Mutating a minibinder against a fungal IgE-binding protein

The surface this binder covers, on an IgE-binding protein from leotiomyceta, is a largely hydrophobic patch of strands bordered by loops that mix polar and nonpolar side chains. The binder is a helical miniprotein of 74 residues. All structures and outcomes here come from computational prediction of the interface, not from measurement.

Target sequence: MKTVAAFSTLIASTLAQGYFGVMSARSASPVHLLPLNAIGGKFFLGGSPSSYCPPQVGDVCNEYPGNSTVLAGGDGTLSLAVIVPGGQRVYIAPDATMSYTVPHSAYIPEGSVVDGWSKTEGESFGHLTFDGGLVACPVEGKPWQVYGQRPNVTLSPECLGFSALTVNSTTAGAWEY

Starting binder: QTLAEIIRRAAGMDSWYIQLKLRLFLKLLQERMEEVEENGPDSEEAEELIAEIKEVLKKLIKEMKEYEREQAQQ

The target's strands present Met23, Leu165 and Val167, while its loops supply Ser27, His32, Leu33, Pro35, Ser68, Ser124 and Phe125. Binder helix 2 lies across the strands, and helix 3 meets the loop carrying His32 and Leu33. All mutations are in the binder, and each mutant is compared with the running best, initially the starting design.

1. We begin with Y17K, A51R and V56T. Tyr17 in helix 2 rests on target Pro35; in helix 3, Val56 rests on target Leu33 and Ala51 makes no lasting contact. With these mutations, predicted affinity rises, and the mutant becomes the running best. Lys17 reaches target Met23 as well as Pro35, while Thr56 only grazes the loop. Binder Trp16 trades target Ser68, Val70 and Ser169 for Val22, Met23 and Pro35. Helix 2 may be better seated, though no single mutation can be credited.

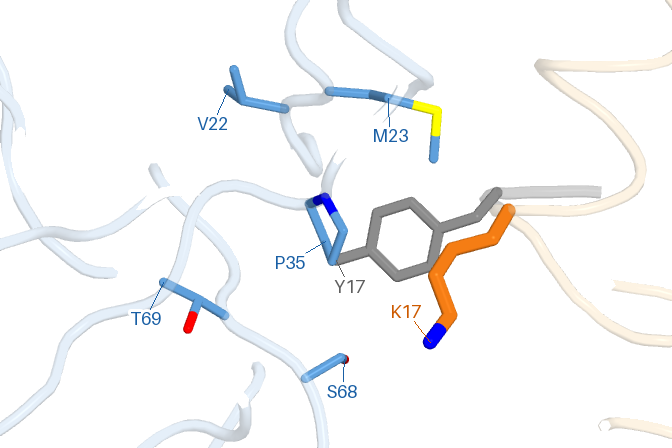
Y17K near target Met23 and Pro35, with the old side chain gray, the new one orange and target residues blue. Throughout, dashed lines are the polar contacts of just the one model drawn; the text follows the consensus of the predictions, so the two can differ.

2. L20F and K27Q both lie in helix 2, where Leu20 sits on target Met23, Leu165 and Val167, and Lys27 leans on target Phe125. The substitutions reduce predicted affinity and are dropped. Phe20 adds target Phe125 and Gln27 hydrogen-bonds to target Ser124, but binder Trp16 and Lys21 lose contacts with the strands. The larger ring may prop the helix up, or the lysine's packing may be missed.

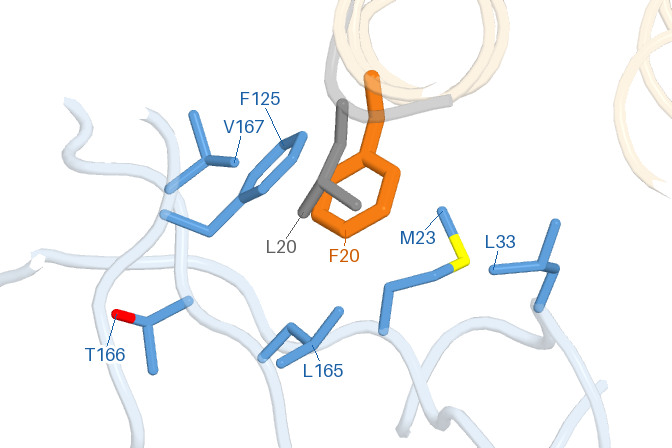
L20F among target Met23, Phe125, Leu165 and Val167.

3. In helix 3, E45R changes a glutamate with no regular partner, and E52D shortens one that hydrogen-bonds to target Ser27. So edited, the binder is expected to bind about as strongly, and the running best stands. Asp52 keeps the bond, suggesting that either length of acid reaches the serine.

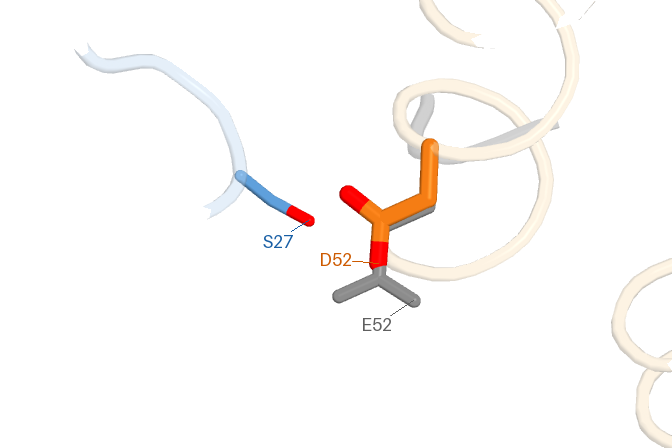
E52D beside target Ser27.

4. Next, K21L accompanies E52D. Lys21 lies against target Met23 and Leu33, and Glu52 bonds to target Ser27. With this pair, modelled affinity rises, and both are carried forward. The new residues keep the same partners. Binder Trp16 gains a hydrogen bond to target Ser68 but leaves Pro35, binder Leu20 adds target Thr166, and binder Glu55 lets go of target Ser27 and Ala28. Since E52D made little difference in the previous mutant, the likelier cause is leucine, which suits two hydrophobic neighbours without bringing a charge between them.

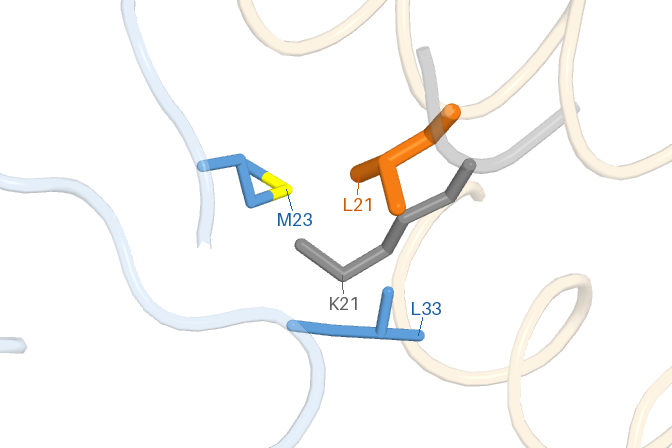
K21L beside target Met23 and Leu33.

5. K27R and K59A replace two lysines. Lys27 touches target Ser124 and Phe125, while Lys59, in helix 3, lies on target Leu33 and hydrogen-bonds to the backbone of His32 and Leu33. The substitutions lower computed affinity and are not kept. Arg27 retains its partners and Ala59 still touches Leu33, but the backbone bonds are gone. Losing the amine that made them plausibly explains the decline.

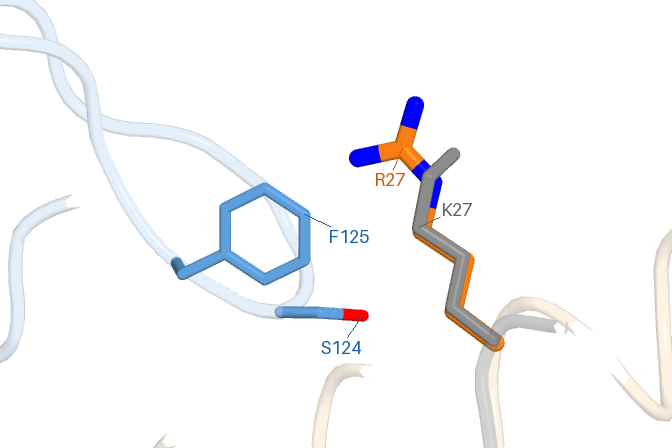
K27R beside target Ser124 and Phe125.

6. L24I and F25L are neighbours in helix 2. Leu24 contacts target Leu33 and Phe125, whereas Phe25 has no persistent target contact. With these changes, the binder is predicted to bind more strongly, giving a new running best. Ile24 keeps Phe125 and exchanges Leu33 for Leu165; binder Leu20 gains target Phe125, and binder Arg23 gains target Val167. The β-branched isoleucine may fit the strands better, although Leu25, still off the interface, could contribute through the binder's own packing.

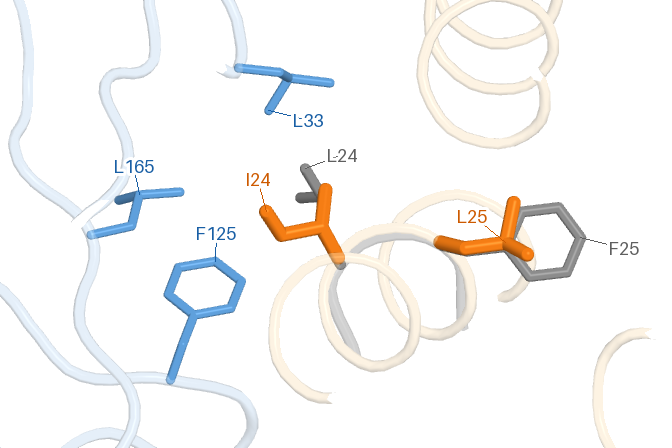
L24I and F25L with target Leu33, Phe125 and Leu165.

7. K17V and L21M alter two residues that share target Met23, with Lys17 also touching Pro35 and Leu21 also touching Leu33. With these mutations, predicted affinity falls sharply, and neither is retained. Met21 keeps both partners, but Val17 no longer reaches Pro35. Binder Leu20 also loses target Thr166, Arg23 loses target Val167, and Lys59 loses its bond to target His32. A short side chain at 17, a more flexible one at 21, or both may shift the binder's seating.

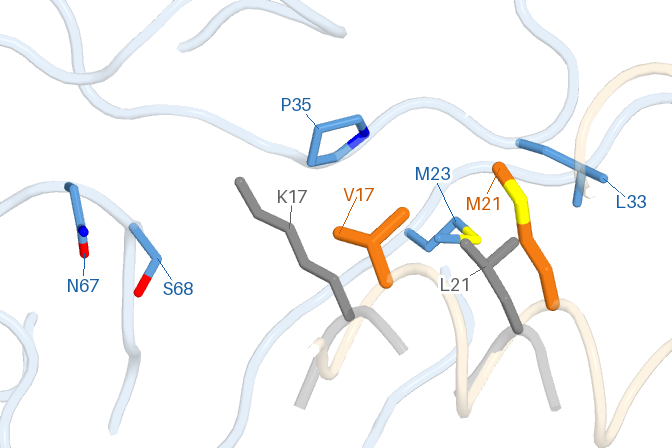
K17V and L21M with target Met23, Leu33 and Pro35.

8. This mutant combines L3I in helix 1 with E55V and E63A in helix 3. Of the old residues only Glu55 meets the target, brushing His32. The substitutions are about neutral for predicted affinity and are left behind. Val55 merely skims target His32 and Leu33, probably burying too little surface to matter.

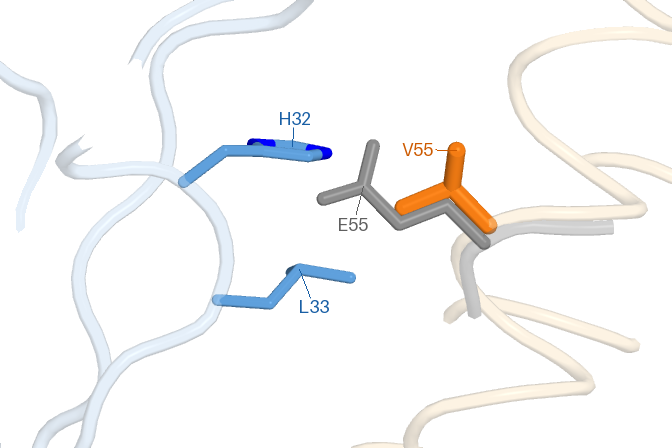
E55V near target His32 and Leu33.

9. L20Q comes with E55D and E70M. Leu20 now nestles among target Met23, Phe125, Leu165, Thr166 and Val167, while Glu55 and Glu70 graze target His32 and Asn67 respectively. This mutant is expected to bind far less strongly and is set aside. It cannot be placed reliably on the target, so its contacts are unknown. A polar amide would plausibly be costly in so hydrophobic a site, though the other mutations may share the blame.

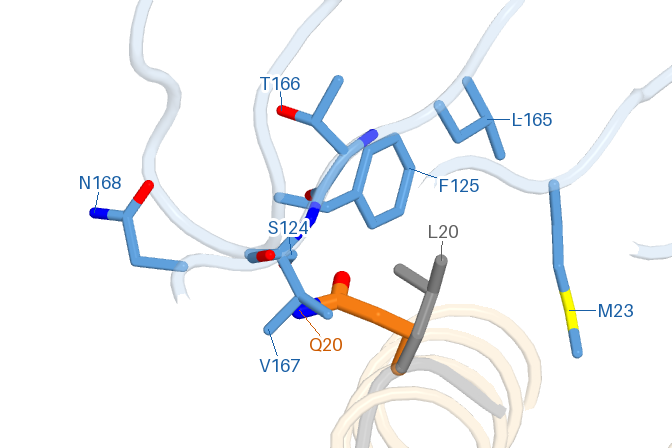
L20Q, laid onto the earlier design's pose, among target Met23, Phe125, Leu165 and Val167.

10. L20R and D52A change that same leucine and the aspartate bonded to target Ser27. With them, computed affinity drops steeply, and the running best is unchanged. Again no dependable binding geometry emerges. Burying a charge on the hydrophobic strands is the likely difficulty, and alanine also cannot make the serine bond.

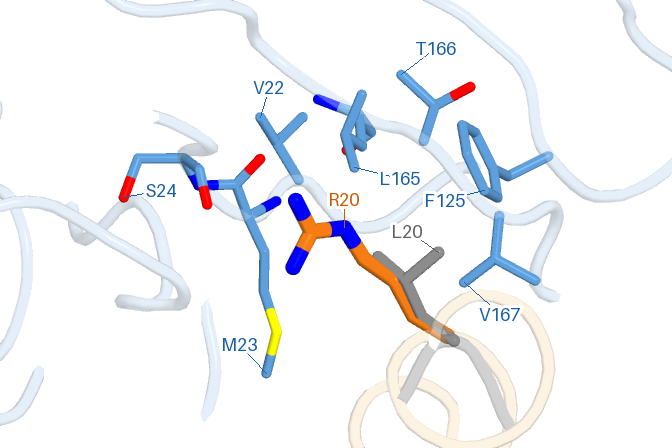
L20R, superposed on the earlier design's pose, with target Met23, Phe125, Leu165 and Val167.

11. Q30R and M33A in helix 2, with K54R in helix 3, replace residues that have no steady hold on the target. The substitutions leave modelled affinity about level and are not adopted. Arg30 forms a hydrogen bond to target Ser124, but a bond at the rim may gain little over one to water.

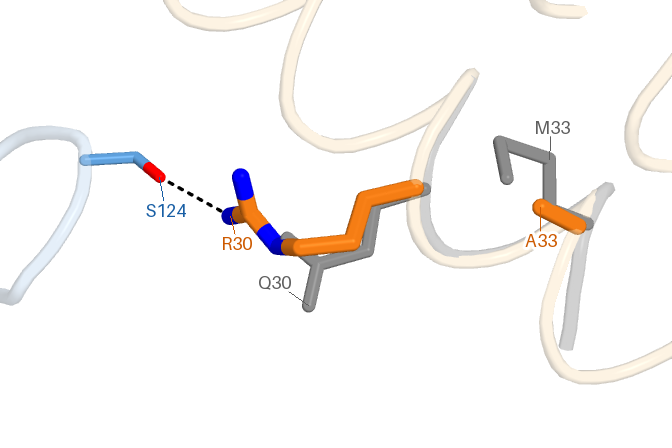
Q30R and M33A with target Ser124.

12. R23M, D52Q and K59Y each change a hydrogen-bonding residue. Arg23 bonds to the backbone of target Ser124 and touches Val167, Asp52 bonds to target Ser27, and Lys59 to the backbone of target His32 and Leu33. Changed this way, the binder is predicted to bind much more weakly, so the running best stays. The modelled complex is too uncertain to read. Methionine cannot donate arginine's bond, and tyrosine is unlikely to replace both of lysine's, so two edges of the interface may loosen together.

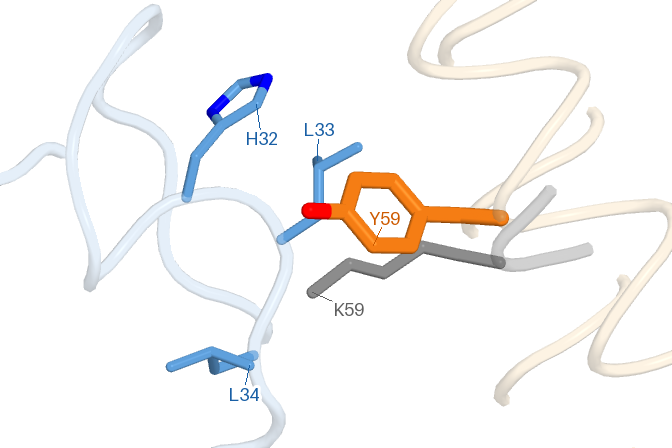
K59Y beside target His32, Leu33 and Leu34.

13. Q30R returns, now with E48K in helix 3; neither Gln30 nor Glu48 consistently meets the target. With this pair, predicted affinity stays about where it was, and so does the running best. Arg30 again bonds to target Ser124, while binder Asp52 loses its bond to target Ser27. The two may cancel, or both may be worth little.

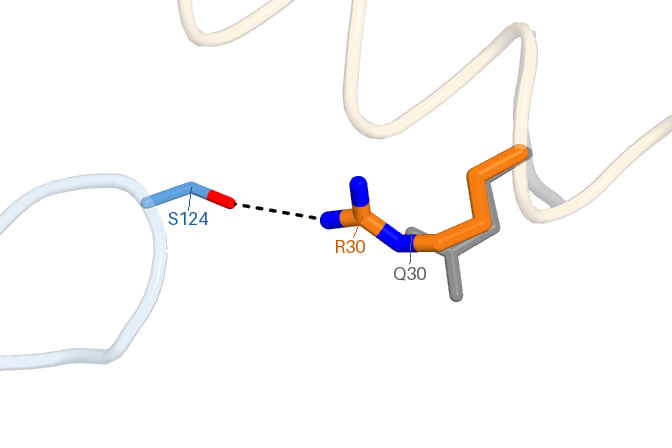
Q30R beside target Ser124.

14. E45R and E48K reverse the charges of two helix 3 glutamates that lie off the interface. The substitutions are essentially neutral for computed affinity and are not taken forward. Arg45 stays clear and Lys48 only brushes target Ser27, which suggests that the target is fairly indifferent to charge here.

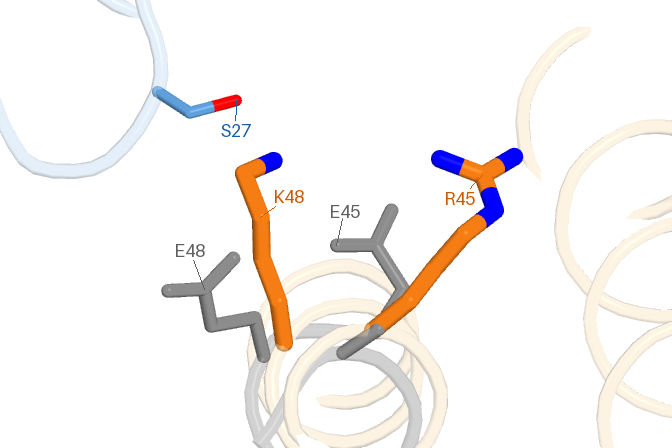
E48K and E45R with target Ser27.

15. W16Y is joined by K27Q and K59F. Trp16 covers target Gly21, Val22 and Val167 and hydrogen-bonds to Ser68; Lys27 touches target Ser124 and Phe125; Lys59 holds the target backbone at His32 and Leu33. This mutant is expected to bind far less strongly and is discarded. Without a trustworthy placement, contacts cannot explain the result. Tyrosine may cover less than the indole does, and phenylalanine cannot make the lysine's bonds, but the three effects are not separable.

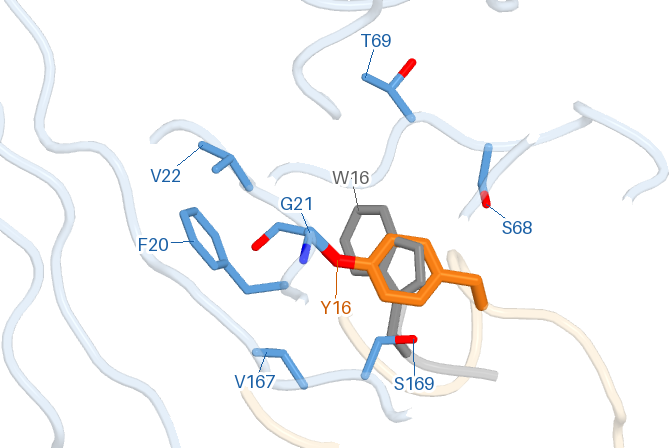
W16Y among target Gly21, Val22, Ser68 and Val167.

The best design overall is mutant 6, predicted to bind far better than the start and with a confidently modelled interface. It carries Y17K, K21L, L24I, F25L, A51R, E52D and V56T.

Final binder: QTLAEIIRRAAGMDSWKIQLLLRILLKLLQERMEEVEENGPDSEEAEELIRDIKETLKKLIKEMKEYEREQAQQ

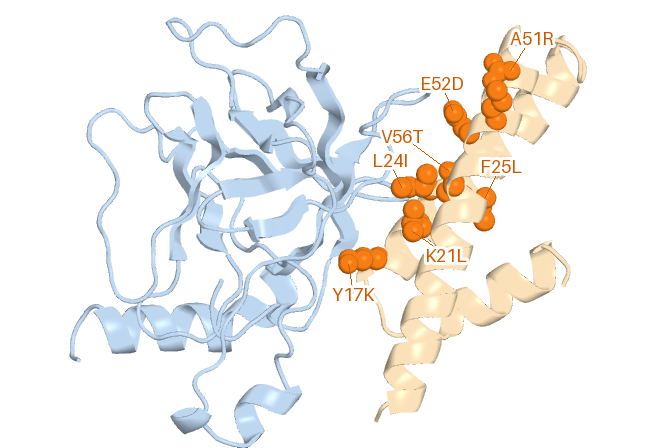
The final complex, with the target pale blue, the binder pale orange and side chains that differ from the start as orange spheres.

The predictions favor a binder whose helix 2 lays medium-sized aliphatic side chains, Leu20, Leu21 and Ile24, over target Met23, Leu33, Phe125, Leu165 and Val167. Beside these, they favor tryptophan at binder position 16, spanning the strands and target Ser68, and a side chain at 17 long enough to reach target Pro35. At the edges they favor long hydrogen-bond donors, binder Arg23 and Lys59, that engage the target's loop backbones, with binder Lys27 lying along target Phe125.

The changes to avoid, each seen only alongside other mutations, are a polar, charged or aromatic residue at binder position 20, valine at 17, a smaller ring at 16, and loss of the donors at 23 or 59. Either acid appears to serve at 52, while an extra rim bond from 30 or reversed charges at 45 and 48 bring no clear predicted gain.